# Side-chain changes in a minibinder for a Chloroflexota helix-turn-helix protein

A tryptophan, the lone aromatic residue among arginines, threonines and a few nonpolar side chains, marks the binding site on this helix-turn-helix domain-containing protein from Chloroflexota. A 92-residue minibinder faces the site with two helices. All structures and binding outcomes described here are computational predictions, and none comes from an assay.

Target sequence: MRGPKPAYPIALTVEEAQQLQQLVRAHRTPQTLAMRARIILTAHAHPEQSNQQIAEAVSTTDRTVRAWRGRWVKTHSLVDAPRSGAPRRFSPSGARASHSHRL

Starting binder sequence: MSREERLAALERELARLNRQLDRVFAKDERVVARLNAYEAQLRRLDPEADAEEYARIRRKVARLEKEEDMYERQNDELVEKWLAVMAKIAAL

Modelled complex:
């Protein structure tokens, strides 16, 4: 029953793709940020691949890929969390959208 | 302080943040691996015929999902700091 994913392809601008590629190439980039960037770049380059296929390519899980694709579509950021619909993380008063940083 | 000294200080801060991010990433990977294993077990169980075991594993998954959310928040906070330091380096 779960199988087909009529996923919207992630469509990156040229500038966004270049920024994410620079993150992946840089030796300084921490592993978590590099993985986030690889997920988004792979989804953009291979719109036909399922979340599980992407997960295998970047050595993570379908669960993680789904989460990051969803966050990217809502925020266009590797950092910002979507605010609506996710009110708590044990710090409700301090949880709000931060401004995006460009890399 | 000279530009070289400021750059060296920022690079030390960046290295410290990278170590923290690597540690949280490793913890998150262990949580995700456990989630995968439990989710595979759930796929082999019948929710009605194996109801008690199914419910027990579902509770373990729920606890791990909370732990995963915690590490995601820690990662987001550290990445934000990391980007701030990178911006300062770029401004030198």
């Amino acid at each position: 029953m779960r199988g087909p994913k009529p996923a919207y392809p992630i469509a990156l601008t040229v500038e966004e793709a270049q920024q994410l590629q620079q993150l992946v190439r840089a030796h300084r980039t921490p592993q978590t940020l590099a993985m986030r960037a690889r997920i988004i770049l792979t989804a953009h380059a291979h719109p036909e691949q399922s979340n599980q296929q992407i997960a295998e390519a970047v050595s993570t899980t379908d669960r993680t890929v789904r989460a990051w694709r969803g966050r990217w579509v809502k925020t266009h950021s590797l950092v910002d969390a979507p605010r609506s619909g996710a009110p708590r993380r044990f710090s409700p008063s301090g949880a709000r959208a931060s401004h995006s940083h460009r890399l | 302080m000279s530009r070289e000294e400021r750059l060296a200080a920022l690079e030390r801060e960046l290295a410290r943040l990278n170590r923290q991010l690597d540690r949280v990433f490793a913890k998150d990977e262990r949580v995700v691996a456990r989630l995968n294993a439990y989710e595979a077990q759930l796929r082999r169980l019948d929710p009605e015929a194996d109801a008690e075991e199914y419910a027990r594993i579902r509770r373990k998954v729920a606890r791990l999902e909370k732990e995963e959310d915690m590490y995601e928040r820690q990662n987001d906070e550290l990445v934000e700091k990391w980007l701030a330091v990178m911006a300062k380096i770029a401004a030198l």

Each design carries one mutation and is compared with the parent, the best binder so far. A mutation is kept only if it improves on the parent.

## Val79 to Trp

In the Val79 to Trp design, the predicted interaction with the target is greatly weakened. The binder's Val79, on helix 2, rests against a target loop residue that is also numbered Val79. With tryptophan, no reliable binding arrangement emerges, suggesting that the indole ring is too large for this spot.

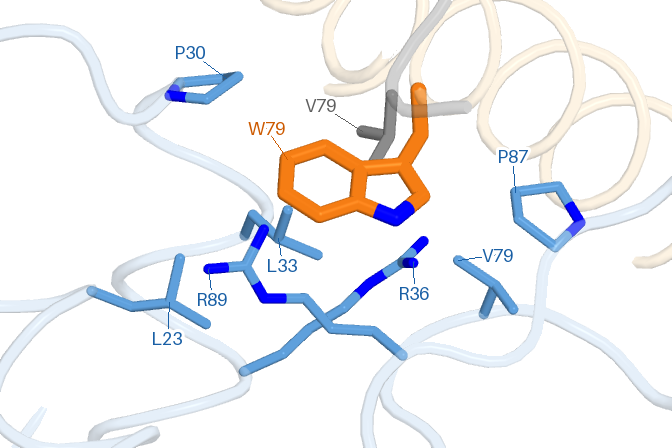
Val79 to Trp, with the old side chain gray, the new one orange and target residues, including Leu33, Arg36 and Val79, blue. Here and below, any dashes link polar atoms that lie close in one sampled model; only those that persist from model to model count as bonds in the text.

## Leu14 to Val

The computed outcome of Leu14 to Val is no real change in binding. Leu14, on helix 1, lies against the target's Arg28, while the shorter valine only grazes it. That packing appears to contribute little.

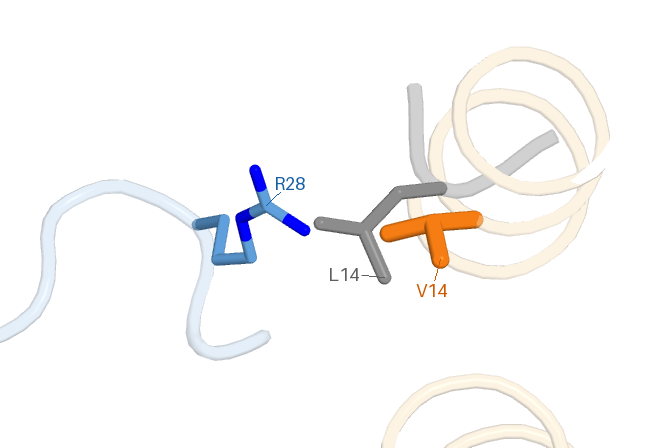
Leu14 to Val beside the target's Arg28.

## Trp82 to Gln

Trp82 to Gln seems to diminish predicted affinity sharply. In the parent, this helix 2 tryptophan covers the target's Arg28, Thr29 and Pro30 loop and reaches Leu33. The glutamine design has no dependable docking geometry, probably because a small polar amide cannot replace a broad ring against proline and leucine.

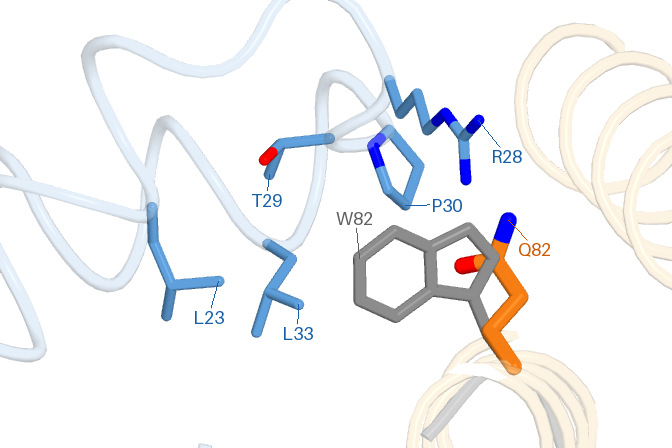
Trp82 to Gln, overlaid on the parent's pose, near the target's Arg28, Thr29, Pro30 and Leu33.

## Asp76 to Lys

With Asp76 to Lys, the modelled interaction is much weaker. Asp76, on helix 2, forms salt bridges with the target's Arg36 and Arg71, whereas lysine lies against the target's Thr75. The binder shifts, making some new contacts but pulling its Phe25 off the target's Gln31 and its Val32 off Thr61. A positive charge facing the arginines is the likely cause.

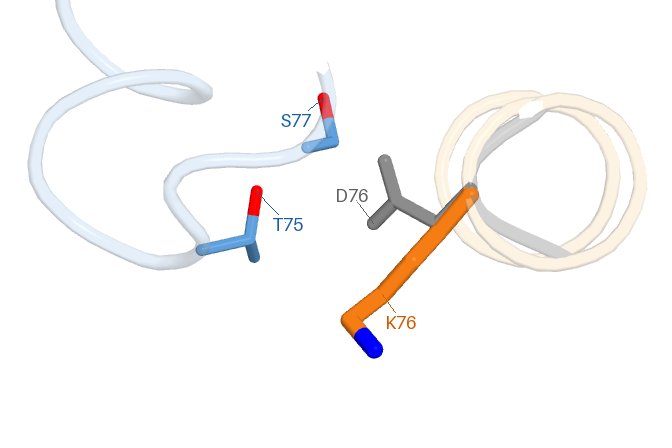
Asp76 to Lys near the target's Thr75 and Ser77, with the parent overlaid on the new pose.

## Leu14 to Ala

The predicted outcome of Leu14 to Ala is essentially unchanged binding. Alanine gives up the packing against the target's Arg28 and finds no lasting replacement, and the binder shifts. Together with the valine result, this suggests that position 14 does not need a large side chain.

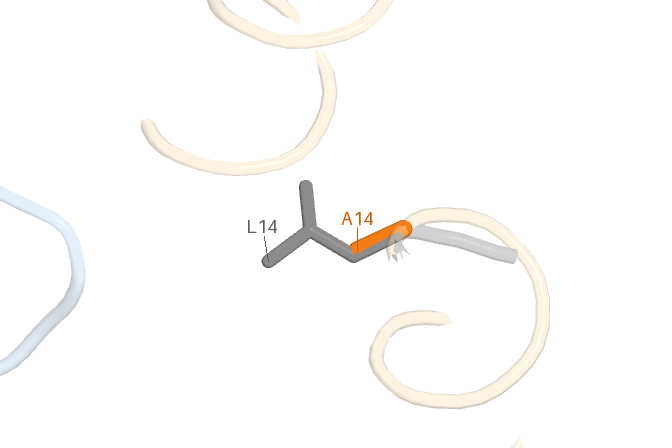
Leu14 to Ala, with the parent overlaid on the new pose and no target residue close enough to draw.

## Asn36 to Glu

Asn36 to Glu seems to leave computed affinity intact. Both side chains touch the target's Thr61 from helix 1, and the added charge finds no salt bridge. Elsewhere, the binder's Glu80 comes close to the like-charged Asp80 of the target, with no evident net cost.

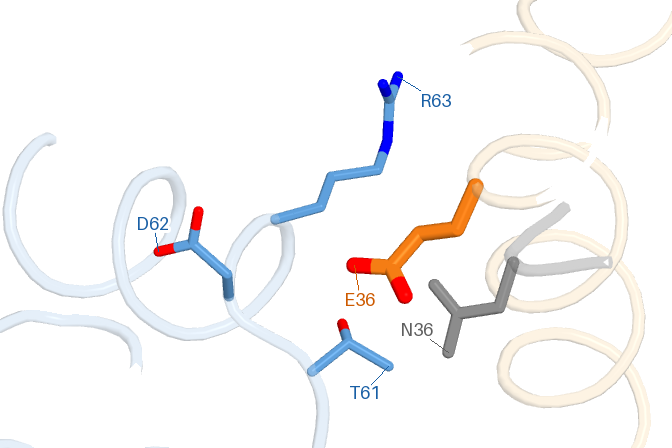
Asn36 to Glu beside the target's Thr61, Asp62 and Arg63.

## Asn75 to Gly

In the Asn75 to Gly design, the predicted interaction is severely weakened. Asn75, on helix 2, sits against the target's Thr32, and with glycine the binder cannot be placed with confidence. Glycine removes the side chain and tends to destabilize helices, and either effect could be responsible.

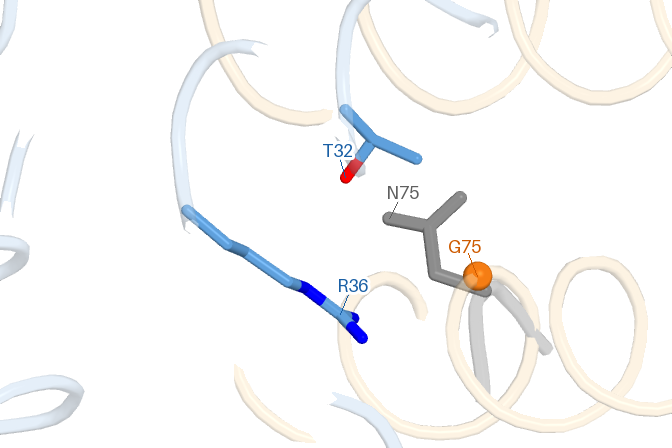
Asn75 to Gly, overlaid on the parent's pose, near the target's Thr32 and Arg36.

## Glu72 to Gln

Glu72 to Gln brings no real change in modelled binding. The helix 2 glutamate pairs with the target's Arg71, while neutral glutamine only brushes Arg71 and Arg36. This salt bridge looks dispensable, perhaps because the binder's Asp76 already engages both arginines.

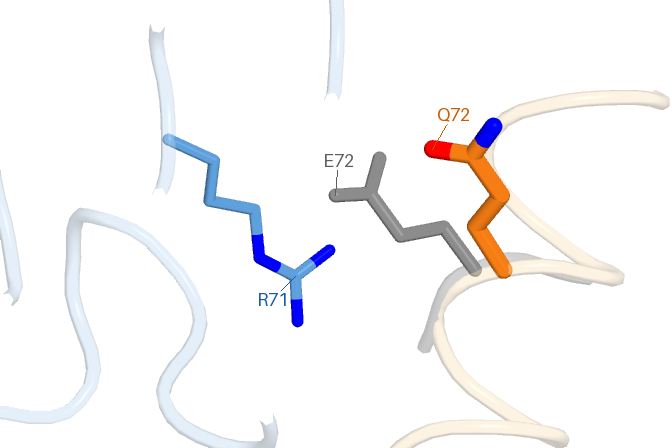
Glu72 to Gln near the target's Arg71, with the parent overlaid on the new pose.

## Asn75 to Asp

Asn75 to Asp seems to diminish predicted affinity. Aspartate trades contact with the target's Thr32 for salt bridges to Arg36 and Arg71 and packing against Trp68 and Arg71. As the pose shifts, the binder's Glu72 loses its bridge to Arg71, and its Asp76 loses the one to Arg36. The new acid may simply compete with its neighbours for the same partners.

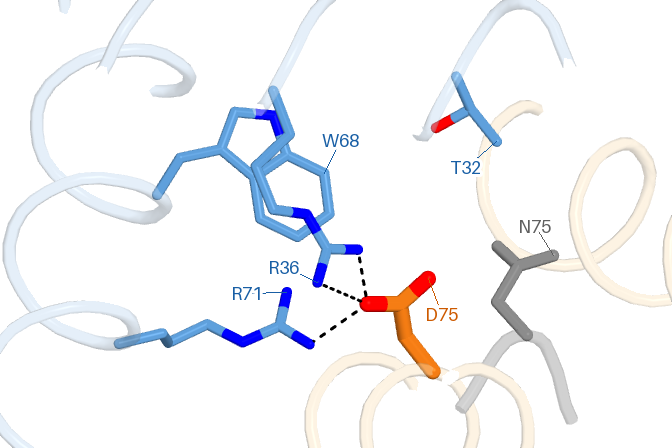
Asn75 to Asp among the target's Thr32, Arg36, Trp68 and Arg71.

## Ile89 to Leu

In the Ile89 to Leu design, the computed interaction is preserved. Near the end of helix 2, either residue only skims the target's Arg28. A swap between similar side chains at the rim plausibly changes little.

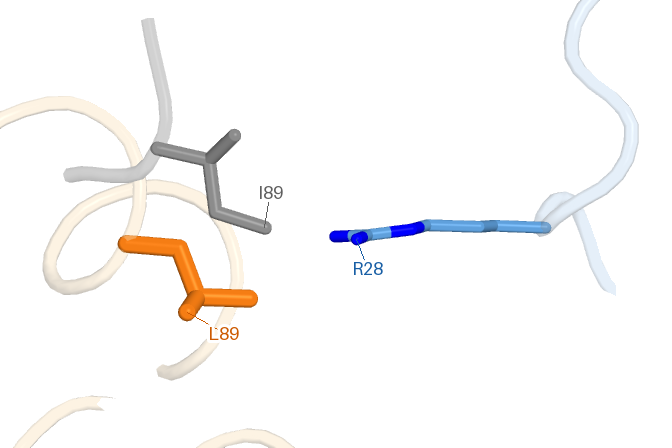
Ile89 to Leu near the target's Arg28.

## Trp82 to Arg

The outcome of Trp82 to Arg is a large predicted loss of binding. Where tryptophan spans the target's loop from Arg28 to Pro30 and meets Leu33, arginine yields no convincing complex. Length alone is apparently insufficient, and a positive charge near the target's Arg28 may add to the cost of losing the ring.

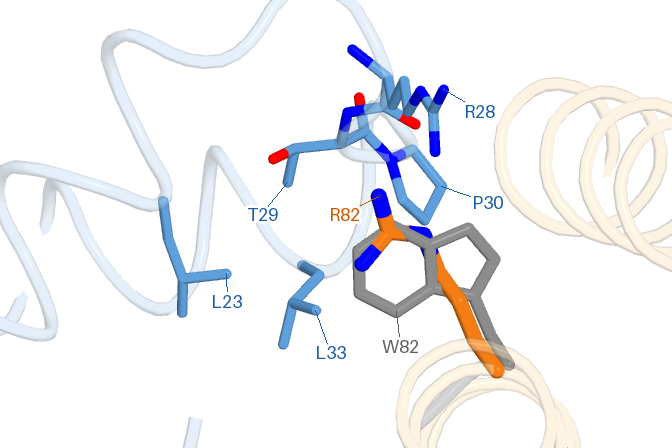
Trp82 to Arg, overlaid on the parent's pose, near the target's Arg28, Pro30 and Leu33.

## Asn36 to Asp

Asn36 to Asp is expected to leave affinity intact. The binder shifts, and the contact with the target's Thr61 becomes marginal. Neither acid tried here makes a difference, so position 36 seems to bear little of the load.

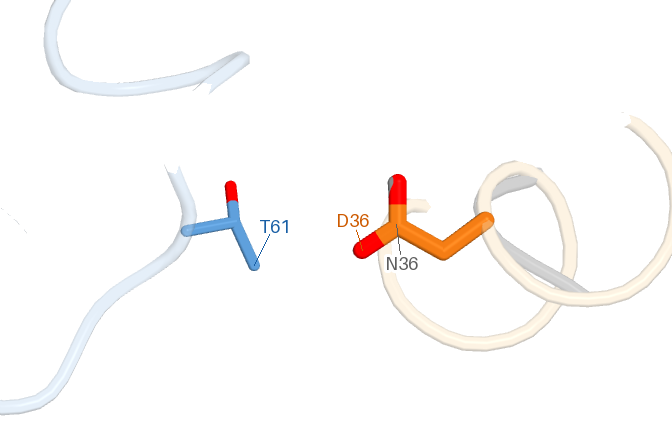
Asn36 to Asp near the target's Thr61, with the parent overlaid on the new pose.

## Asp69 to Gln

With Asp69 to Gln, the modelled interaction is preserved. Neither side chain at this helix 2 position holds a persistent contact with the target, which probably explains why removing the charge is harmless in this parent.

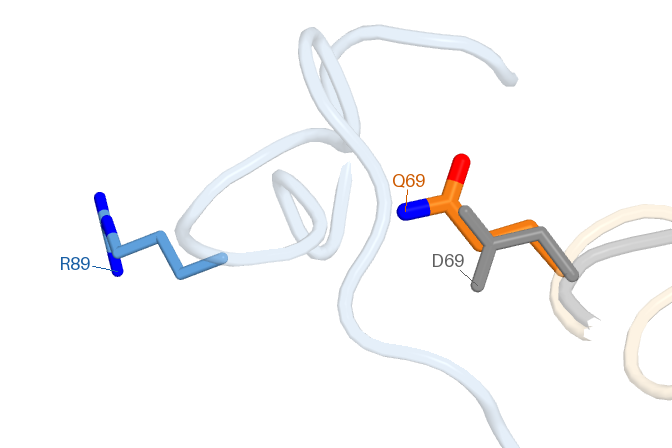
Asp69 to Gln near the target's Arg89.

## Trp82 to Ile

The computed outcome of Trp82 to Ile is a large loss of binding. Isoleucine is hydrophobic, yet it gives no trustworthy pose either. With polar, charged and aliphatic replacements all faring badly, the surface around the target's Pro30 and Leu33 appears to need the size and flat shape of tryptophan.

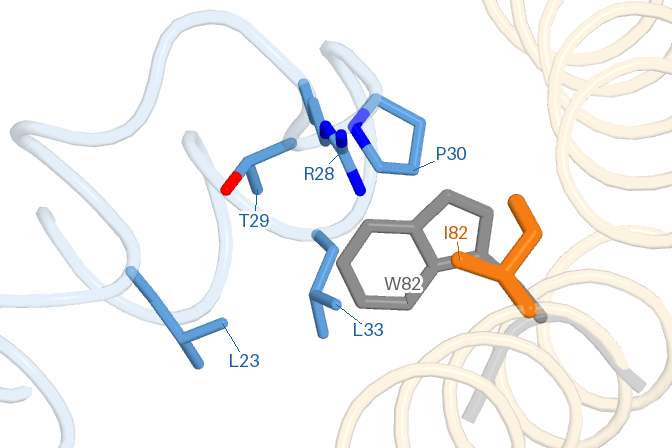
Trp82 to Ile, overlaid on the parent's pose, near the target's Arg28, Pro30 and Leu33.

## Asn75 to Phe

Asn75 to Phe seems to enhance predicted affinity, and this design becomes the parent. Asparagine touches only the target's Thr32, while the phenyl ring also reaches Leu33, Arg36 and Trp68. A large uncharged side chain plausibly fills space that glycine leaves empty, without competing for the arginines as aspartate may.

The binder also moves. Its Asp69 gains a salt bridge to the target's Arg71, and its Glu72 meets Trp68. On helix 1, Asn18 exchanges a hydrogen bond to the target's Arg28 backbone for contact with Pro30, while the binder's Leu21 and Phe25 lose their packing against Pro30 and Gln31, respectively.

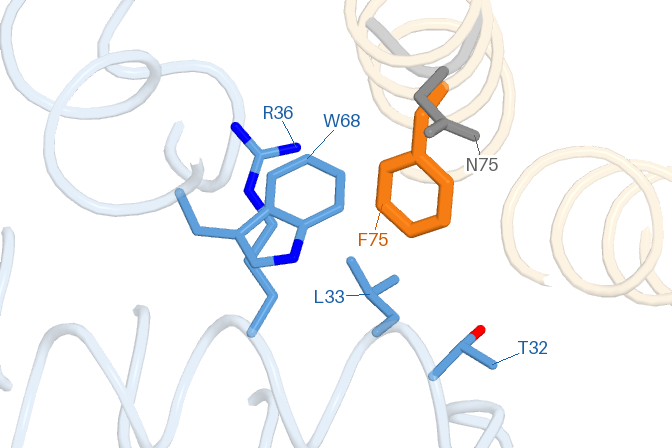
Asn75 to Phe among the target's Thr32, Leu33, Arg36 and Trp68, with the previous parent overlaid on the new pose.

## Val32 to Ala

In the Val32 to Ala design, the predicted interaction is weaker than in the Phe75 parent. There, Val32 on helix 1 leans on the target's Arg63, but alanine keeps no stable contact. The binder's Phe75 also loses its packing against the target's Thr32 and Trp68, so the valine may help to seat both helices.

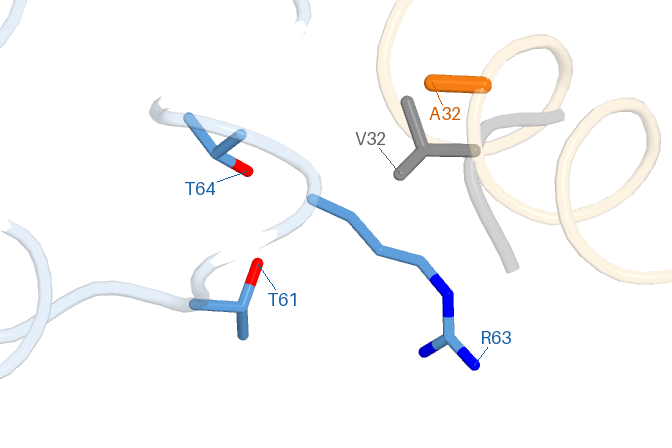
Val32 to Ala near the target's Thr61, Arg63 and Thr64.

## Leu21 to Arg

The outcome of Leu21 to Arg is a large loss of modelled binding. Leu21, on helix 1, only grazes the target's Pro30 and Thr32 in this parent. Arginine presses against Pro30 and Leu33 and hydrogen-bonds to Thr32, while the binder's Leu14 leaves the target's Arg28. These contacts do not explain the result, since the Leu14 packing looks dispensable in earlier designs. One possibility is the cost of burying a positive charge against nonpolar residues on an already basic target.

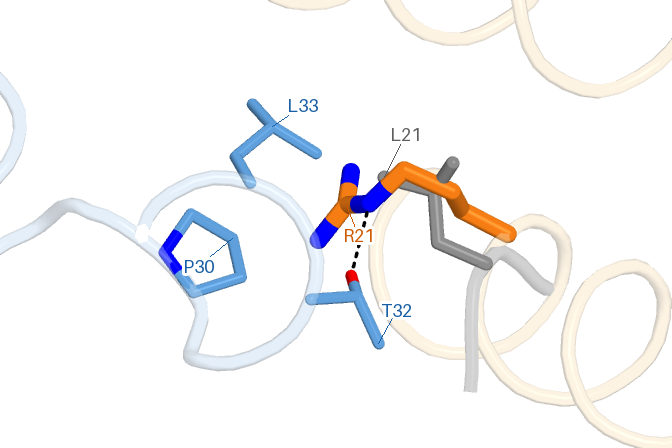
Leu21 to Arg beside the target's Pro30, Thr32 and Leu33.

## Asn18 to Met

Asn18 to Met seems to enhance computed affinity, and it is kept alongside Phe75. Both the old and new side chains contact the target's Pro30 from helix 1, but flexible, nonpolar methionine is probably the better match for the proline ring.

A shift in pose may also contribute. The binder's Leu21 and Phe25 return to the target's Pro30 and Gln31, and its Asp22 gains a hydrogen bond to Gln31. Meanwhile, the target's Arg63 loses its packing with the binder's Val32 and Leu35 and its salt bridge with Glu39.

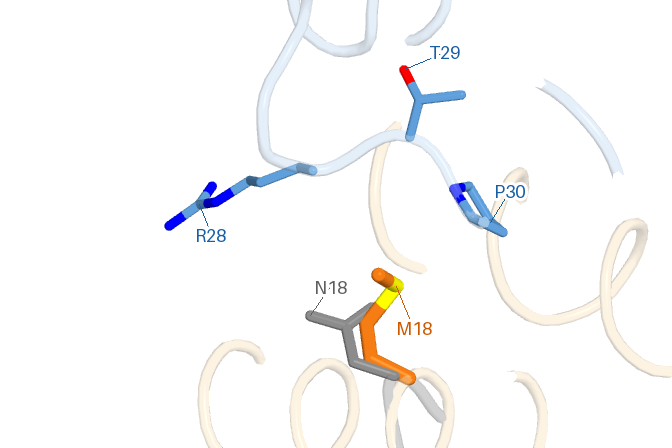
Asn18 to Met near the target's Arg28, Thr29 and Pro30, with the previous parent overlaid on the new pose.

## The final design

The best design combines Asn75 to Phe with Asn18 to Met. Its predicted binding is far better than that of the starting binder, and its interface is modelled with confidence.

Final binder sequence: MSREERLAALERELARLMRQLDRVFAKDERVVARLNAYEAQLRRLDPEADAEEYARIRRKVARLEKEEDMYERQFDELVEKWLAVMAKIAAL

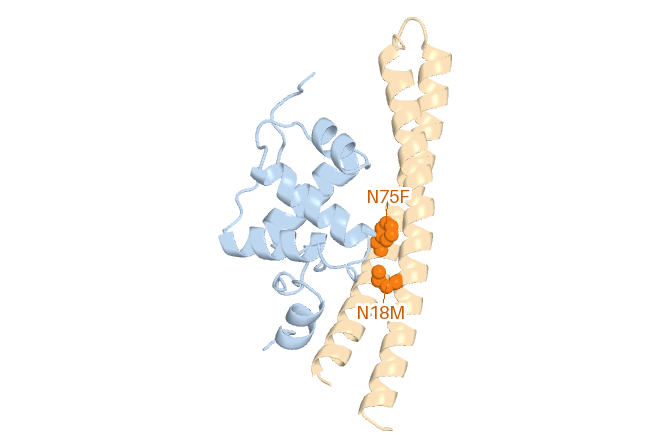
The final complex, with the target pale blue, the binder pale orange and the binder's Met18 and Phe75 side chains as orange spheres.

## What the target wants from a binder

The predictions favor nonpolar cover over the target's stretch from Arg28 to Leu33. The binder's Trp82 is central, lying against Pro30 and Leu33 and hydrogen-bonding to the Arg28 backbone in the final design. Binder residues Met18, Leu21 and Phe25 extend this cover from helix 1. Position 75 does best with phenylalanine, although the target's Thr32 is its only clear partner in the final pose. Valine is preferred to the larger tryptophan at binder position 79 and to the smaller alanine at 32.

Beside this patch, the predictions favor well-placed acids. The binder's Asp76 pairs with the target's Arg36 and Arg71, and in the final model its Glu68 and Asp69 pair with the target's Arg63. Binder positions 14, 36, 69, 72 and 89 tolerate the substitutions tried, though all were tested in the starting design, before Asp69 had a partner.

The changes to avoid, on these predictions, are replacing Trp82, placing a positive charge at binder position 21 or 76, and putting glycine or an extra acid at 75. New contacts alone are a poor guide: both Asp75 and Arg21 on the binder touch more of the target than the residues they replace, yet lower predicted binding.